Biochemist: The target is a putative ricin B lectin from leotiomyceta: MNLSGGLGIRFDRDQAANTNVKMGTITVNGAGSHAVETWNIDGLTIDKVVARNVGECGLLLQKTTNARVGLVDGDNVATGTGYATFRMANNNGQLASGAYTPNVFVDKVVSRGGGRGVFCVSQSGGAVISQVDLANNGNNAILLENCYNVAINGGTVNGGGEVRVSSRTEFPVSSDLTIKLTVNNNSVRESPCGNNINWSISGNAAQTLC

The starting minibinder is: MEQKIKFVLGAAAVGIEVILDDGSTVTAKRDKDGKLTVTPKLASKTSKIDIEVEYDPEKDETTIEILFRS

Folding the sequences together gives this model.
């Protein structure tokens, strides 16, 4: 559902691919749809996305490769179903070769309230998220679903919806994931089991892993 | 050398800075009255920035196309 103007910024799916797009700070407040949505960018740099009161994603990357993002900072973002402060979808991070060699780098995701904090889906991957700081997100603090070669290398989850690795049957199970986190007042779950899913979890979280 | 960047801004976009290959910028900023101002800033006298702006009143969306030549 759109608010007054609907969206923040969108790089359209059906236009010629953009390359070497560099952006500083992007600020979006009150969007009914996505704050920042990309399709088909090879070579993307974003210093910071600040998203506030957003119905859909804070930053949604789709078929975007060779990306470096400094900070994604969401407050009350992804209040609708199927969204997140930071989401990768639709084969995001899959190189032209078909490989998921790391090529999407995010320094930090901050997310408070709203829906999911981090959501990887639909055969996306090839990503390294250096830090997260997630609190009281609905649905999931983190959901990695049918994603390949993703690392979350540190940070905290405090309260809210669980951290989950999952797979739907229409795609190969999630594989080659590394998740290092402190998780408090929350839980972590791998269901169904993926391939080569490496958890390093501290804090008081209940753990249901494979 | 050419660089082409095309994107859509909705009413919720407050500000964005696009940085071109030579350090030139295109800044789109919305004031408190909702007016969108798009401002190029050239880093070099030999560079050129052409900007096409098209407003869609039905969607309240602005398409911005930047063509950078150096």
């Amino acid at each position: 559902m759109n608010l007054s103007g609907g969206l923040g910024i969108r790089f359209d799916r059906d236009q010629a691919a953009n390359t070497n797009v560099k952006m500083g700070t992007i600020t979006v407040n009150g969007a009914g749809s996505h704050a920042v949505e990309t399709w088909n960018i090879d070579g993307l740099t974003i210093d910071k996305v600040v998203a506030r009161n957003v119905g859909e994603c804070g930053l949604l990357l789709q078929k975007t490769t060779n990306a470096r993002v400094g900070l994604v900072d969401g407050d009350n973002v992804a209040t609708g179903t199927g969204y997140a402060t930071f989401r990768m979808a639709n084969n995001n991070g899959q190189l032209a070769s078909g490989a998921y060699t790391p090529n999407v780098f995010v320094d930090k995701v901050v997310s408070r309230g709203g829906g999911r904090g981090v959501f990887c889906v639909s055969q996306s991957g090839g990503a390294v998220i250096s830090q997260v700081d997630l609190a009281n997100n609905g649905n999931n603090a983190i959901l990695l679903e049918n994603c390949y070669n993703v690392a979350i290398n540190g940070g905290t989850v405090n309260g809210g919806g669980e951290v989950r690795v999952s797979s739907r049957t229409e795609f190969p199970v999630s594989s080659d994931l590394t998740i290092k986190l402190t998780v408090n007042n929350n839980s972590v779950r791998e269901s169904p089991c993926g391939n080569n899913i490496n958890w390093s979890i501290s804090g008081n979280a209940a753990q249901t892993l494979c | 050398m050419e660089q082409k960047i095309k994107f859509v801004l909705g009413a919720a976009a407050v500000g964005i800075e696009v940085i071109l290959d030579d350090g030139s910028t295109v800044t789109a900023k919305r004031d408190k009255d909702g007016k969108l101002t798009v401002t190029p800033k050239l880093a070099s006298k030999t560079s050129k920035i052409d900007i096409e702006v098209e407003y869609d009143p039905e969607k309240d969306e602005t398409t911005i196309e930047i063509l950078f030549r150096s």

Structural biologist: Every structure and binding outcome here is computed rather than measured.

Biochemist: Might the binder with K6E and V8L be expected to bind more poorly?

Structural biologist: Yes, poorer binding is expected. Unlike Lys6, Glu6 makes no backbone hydrogen bonds to target Gln15 and Asn18, though it still touches Gln15. Leu8 keeps valine's contacts with target Arg10. Either mutation could be responsible.

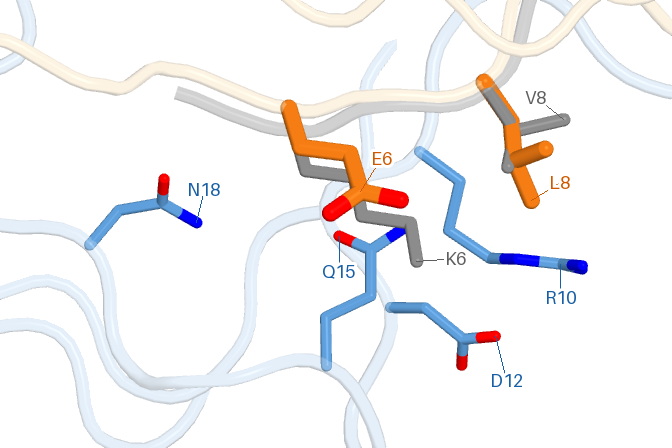
V8L and K6E near target Arg10, Gln15 and Asn18, with old side chains gray, new ones orange and target residues blue. The close-ups each come from a single predicted structure, whose polar contacts are dashed; some don't hold up in repeat predictions, and the text doesn't count them.

Biochemist: Do V18A and D60I improve predicted binding?

Structural biologist: No, they make it much worse. Val18 grazes target Lys22 and Met23, Ala18 only Lys22, and position 60 has no lasting target contact either way. So little change doesn't explain the drop.

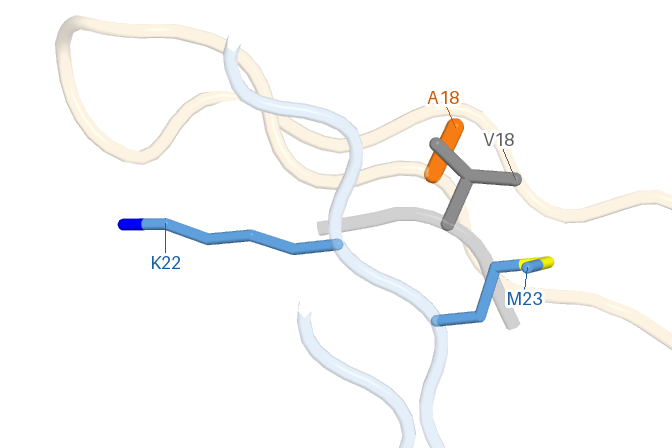
V18A beside target Lys22 and Met23.

Biochemist: Which way does predicted binding move with F7Y and D21G?

Structural biologist: Downward. Tyr7 lies against target Ile9 and Phe11 as Phe7 does, while Gly21 gives up a faint contact with target Asn20. The hydroxyl may suit that greasy patch poorly, or glycine may loosen the binder's loop.

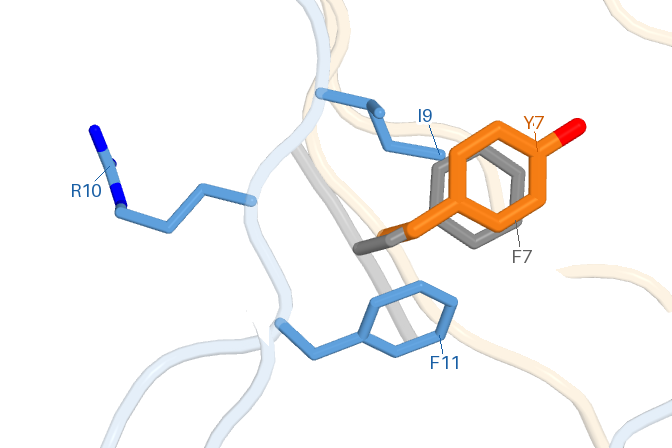
F7Y with target Ile9, Arg10 and Phe11.

Biochemist: Should we expect weaker binding from F7N with I19L?

Structural biologist: Yes, far weaker, with no reliable placement on the target. In the starting design, Ile19 pairs backbones with target Lys22 and rests against it. Leucine is a modest change there, so I suspect the loss of Phe7's ring from target Ile9 and Phe11.

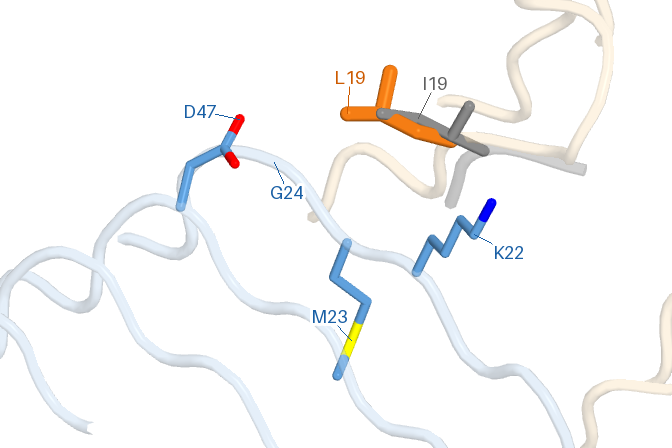
I19L near target Lys22, Met23 and Gly24.

Biochemist: Does K6E with E17Y help in the predictions?

Structural biologist: No, it hurts badly. Glu6 keeps the backbone bonds to target Gln15 and Asn18 this time but stops packing against Gln15. Tyr17 retains glutamate's backbone bond to target Gly24 and adds packing there. The contacts hardly account for so large a loss.

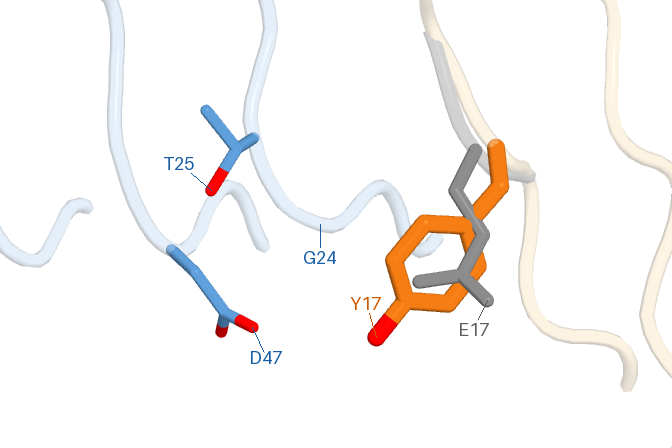
E17Y near target Gly24, Thr25 and Asp47.

Biochemist: What direction is predicted for Q3T with G10H?

Structural biologist: Sharply downward, leaving the binding mode uncertain. Gln3 normally hydrogen-bonds to the backbone of target Asn20, and Gly10 pairs backbones with target Gly8. Histidine may crowd that close approach, though threonine's part can't be separated out.

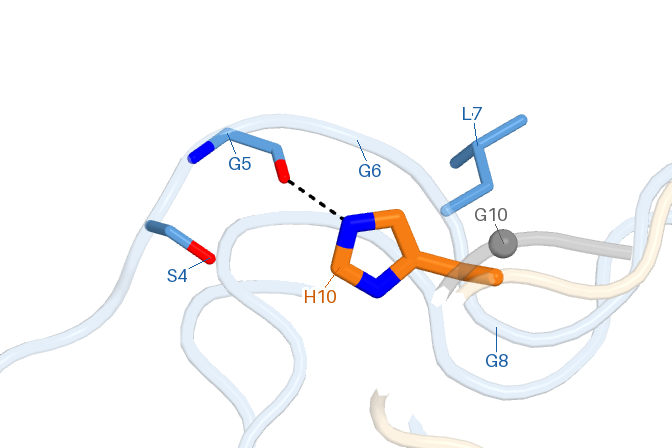
G10H beside the target stretch from Ser4 to Gly8.

Biochemist: Might L9E with E17Y be expected to weaken binding?

Structural biologist: Yes, greatly. Leu9 sits against target Ile9, whereas Glu9 only brushes target Leu7 and Gly8. Tyr17 again lies on target Gly24, and binder Ile16 loses target Met23. A charge probably suits this hydrophobic spot poorly, but E17Y has now accompanied two large losses.

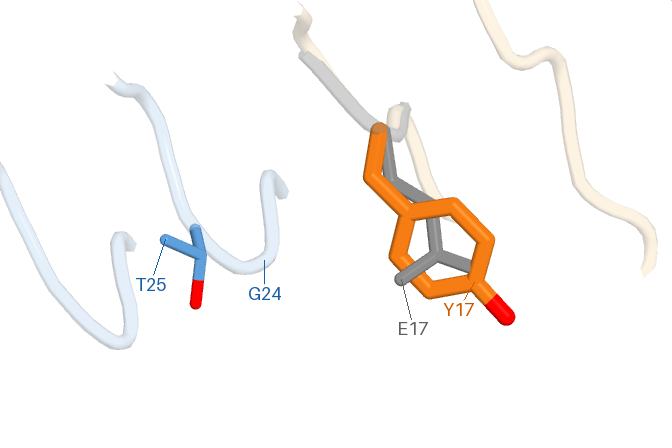
E17Y beside target Gly24 and Thr25.

Biochemist: Do A11I and D60Y improve modelled binding?

Structural biologist: No, they're roughly neutral, so the starting sequence remains the best design so far. Ala11 skims target Leu7, while Ile11 reaches target Leu3. Tyr60, like aspartate, makes no consistent target contact. An added hydrophobic contact needn't bring a gain.

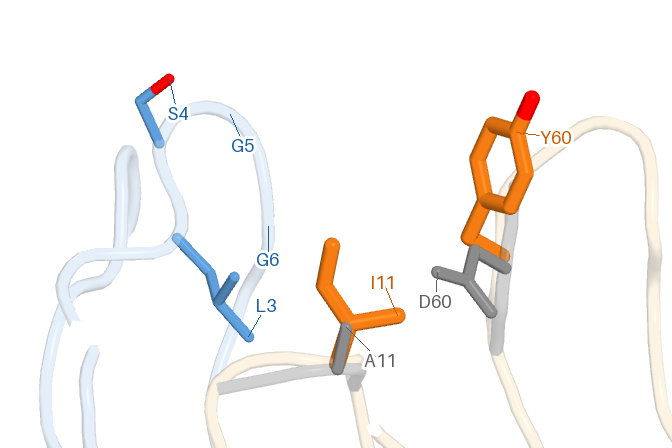
A11I and D60Y, with target Leu3 through Gly6.

Biochemist: Where does predicted binding go with Q3I and L9H?

Structural biologist: Far down, and no dependable complex emerges. Isoleucine cannot make Gln3's side-chain hydrogen bond to target Asn20, and histidine puts a polar ring where Leu9 meets target Ile9. The latter fits a need for a hydrocarbon side chain there, without proving it.

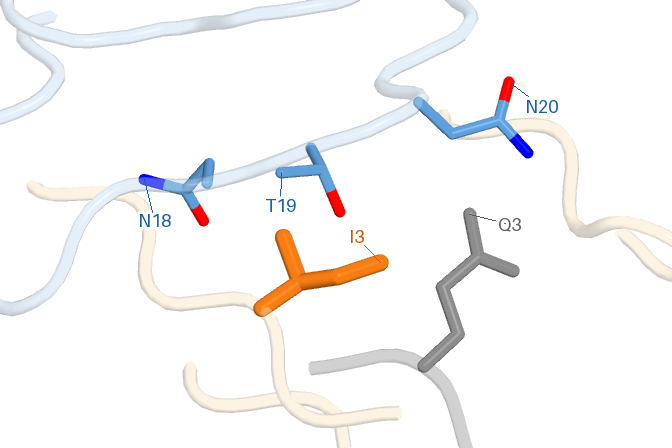
Q3I laid onto the earlier design's pose, near target Asn18, Thr19 and Asn20.

Biochemist: Would you expect poorer binding from A11V with A12L?

Structural biologist: Yes, much poorer. Val11 skims target Leu7 as alanine does. Leu12 touches target Gly30 and Ala31 but loses Ala12's backbone bonds to target Leu7 and Asn29. Binder Val14 and Gly15 lose contacts with target Thr27, and Phe7 loses target Ile9. Leucine's bulk may pry the chains apart.

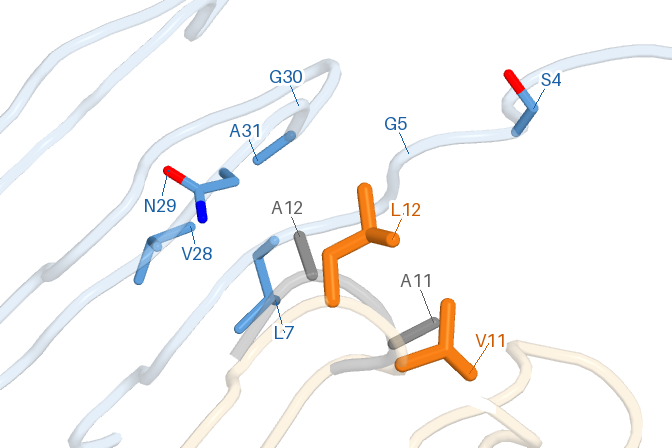
A12L and A11V near target Leu7, Asn29, Gly30 and Ala31.

Biochemist: Are K4N and G10N predicted to help?

Structural biologist: No, they make binding worse. Position 4 only grazes target Asn18 either way. Asn10 keeps glycine's bond to target Gly8 and adds packing and a hydrogen bond with target Leu7. However, binder Ala12 loses its backbone bond to Leu7, and Lys6 its bond to Asn18. The new contacts seem to come at the expense of existing ones.

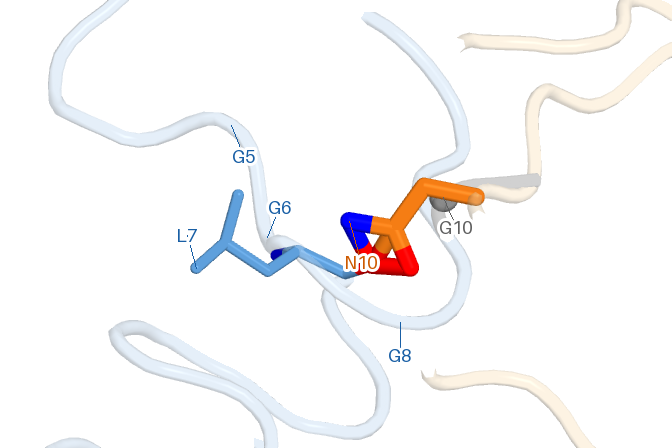
G10N beside target Gly5 through Gly8.

Biochemist: What is the predicted direction for L9I with E61D?

Structural biologist: Upward, making this the best design so far. Binder Ile9 keeps leucine's contact with target Ile9. Asp61 gives up Glu61's salt bridge to target Arg10 and touches target Leu7 instead. Binder Val8 also gains Leu7, and Ala13 gains target Ile9. Snugger packing may outweigh the salt bridge, though neither mutation can take sole credit.

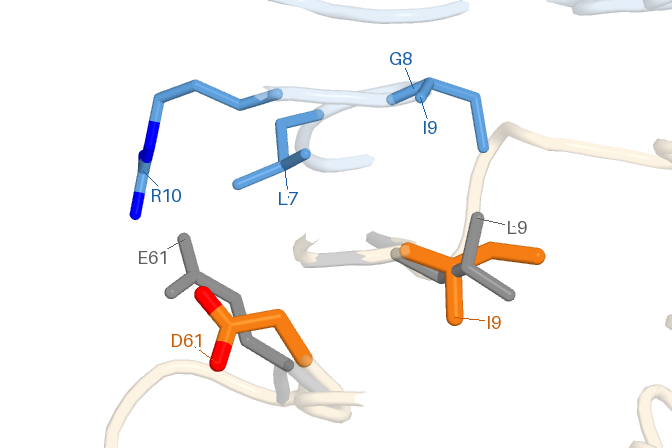
L9I and E61D with target Leu7 through Arg10.

Biochemist: On that new background, might F7H with E17V be expected to bind more poorly?

Structural biologist: Yes, far more poorly, with no trustworthy pose. Histidine makes the ring facing target Ile9 and Phe11 polar, and valine removes the charge opposite target Gly24. Every replacement at either position has accompanied a loss, so both are suspects.

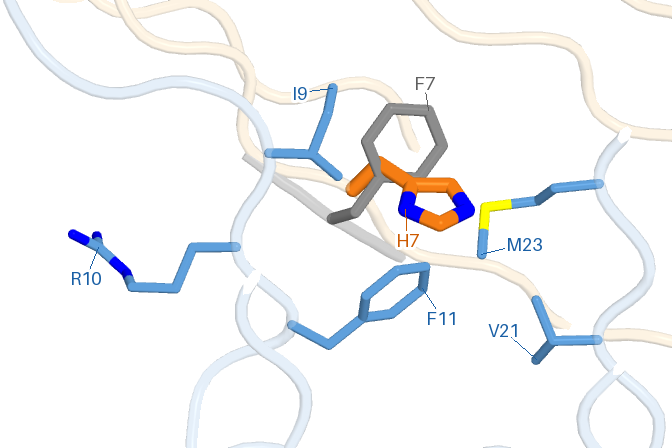
F7H laid onto the earlier design's pose, near target Ile9, Phe11, Val21 and Met23.

Biochemist: Do A13I and I16A improve predicted binding?

Structural biologist: Yes, and both carry forward into the new best design so far. Ile13 meets target Gly8 and Ile9, as alanine did. Ala16 keeps target Ile26 but relinquishes target Ile9 and Met23. Binder Val18 now settles on Met23, Val14 trades target Asn29 for Val28, and Val8 leaves Leu7. Moving bulk from position 16 to 13 may let the strand seat better.

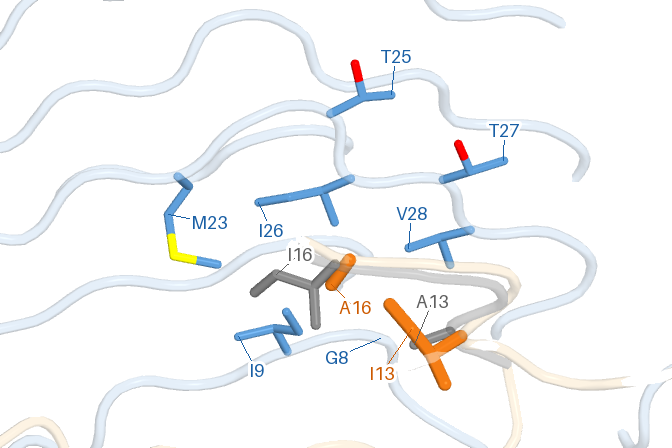
A13I and I16A with target Gly8, Ile9, Met23 and Ile26.

Biochemist: Which way do I9L and G15E shift the prediction?

Structural biologist: Neither way, so they aren't kept. Leu9 still meets target Ile9, and Glu15 preserves glycine's backbone bond to target Thr27, although binder Ala16 loses target Ile26. Leucine and isoleucine both seem acceptable at position 9.

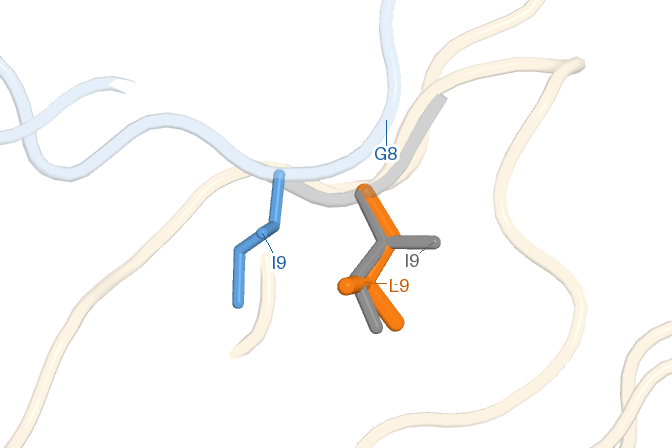
I9L beside target Gly8 and Ile9.

Biochemist: Is weaker binding expected from I9P with G10N?

Structural biologist: Yes, much weaker, and the binder finds no convincing position. Proline replaces the side chain resting on target Ile9 and tends to disrupt strands. Asparagine adds bulk where Gly10 meets target Gly8, a change already present in one poorer design.

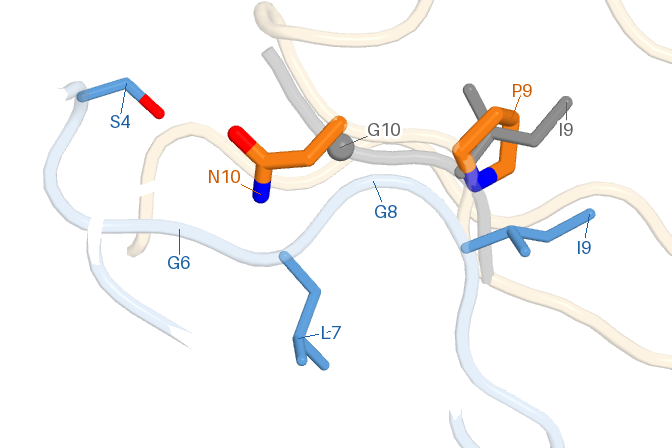
G10N and I9P near target Leu7, Gly8 and Ile9.

Biochemist: Do Q3N and A11S improve computed binding?

Structural biologist: No, it's about the same, and neither is retained. Gln3 now only brushes target Asn20, as does Asn3. Ser11 keeps the backbone bond that Ala11 now makes with target Leu7 and adds a hydrogen bond to target Gly6's backbone. That bond may merely replace one with water.

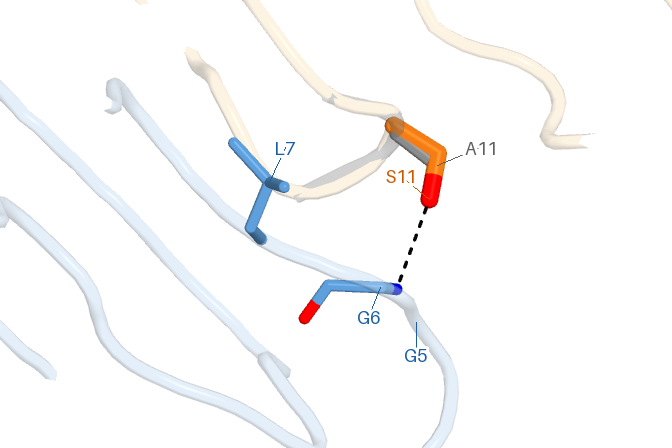
A11S beside target Gly5, Gly6 and Leu7.

Biochemist: In which direction do V8S and A12L take predicted binding?

Structural biologist: Steeply downward, with no credible docked arrangement. Serine removes the branched side chain that Val8 lays against target Arg10. Leucine again enlarges position 12, where alanine bonds to the backbones of target Leu7 and Asn29. Both A12L designs fare badly, suggesting limited room, though each has a second mutation.

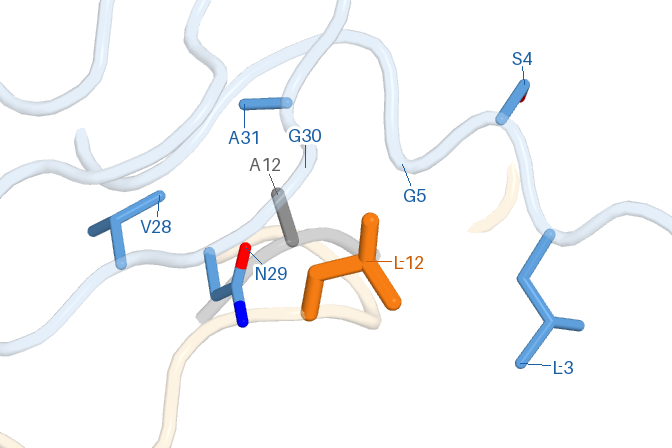
A12L near target Leu3, Asn29, Gly30 and Ala31.

Biochemist: Which design is best overall?

Structural biologist: The one carrying L9I, A13I, I16A and E61D, which has a confidently modelled interface and is predicted to bind far better than the start: MEQKIKFVIGAAIVGAEVILDDGSTVTAKRDKDGKLTVTPKLASKTSKIDIEVEYDPEKDDTTIEILFRS

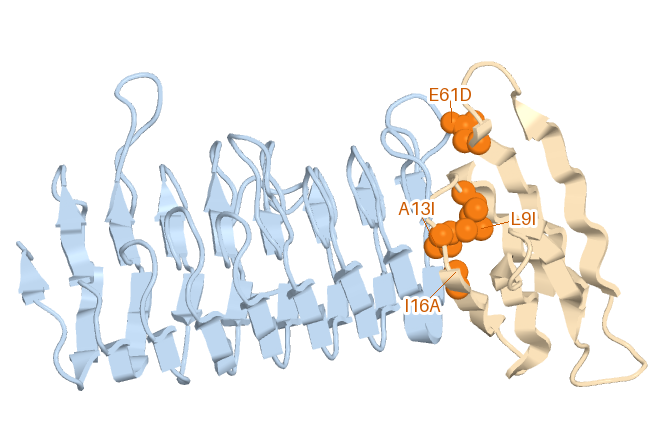
The whole final complex, with the target pale blue, the binder pale orange and side chains that differ from the start as orange spheres.

Biochemist: What does this target want from a binder?

Structural biologist: The predictions favor two strands and a connecting loop that pair backbones with the target. Binder Val8 and Gly10 bond to target Arg10 and Gly8, Ala11 to Leu7, and Ala12 to Leu7 and Asn29. On the second strand, binder Val14 and Gly15 bond to target Thr27, Glu17 to Gly24, and Ile19 to Lys22.

Hydrophobic packing supports that framework. Binder Phe7 covers target Ile9 and Phe11, isoleucine or leucine at position 9 also meets Ile9, and Ile5 and Val18 rest on target Val21 and Met23. Isoleucine at 13 is favored together with alanine at 16. Binder positions 11 and 15 allow some variety, and the salt bridge to target Arg10 appears dispensable.

Because the mutations come in pairs, the cautions are inferences. The predictions favor keeping binder Gly10 and Ala12 small, retaining Lys6 and Glu17, and avoiding polar side chains at 7 and 9 or proline at 9. Above all, they disfavor extra contacts that cost backbone pairing.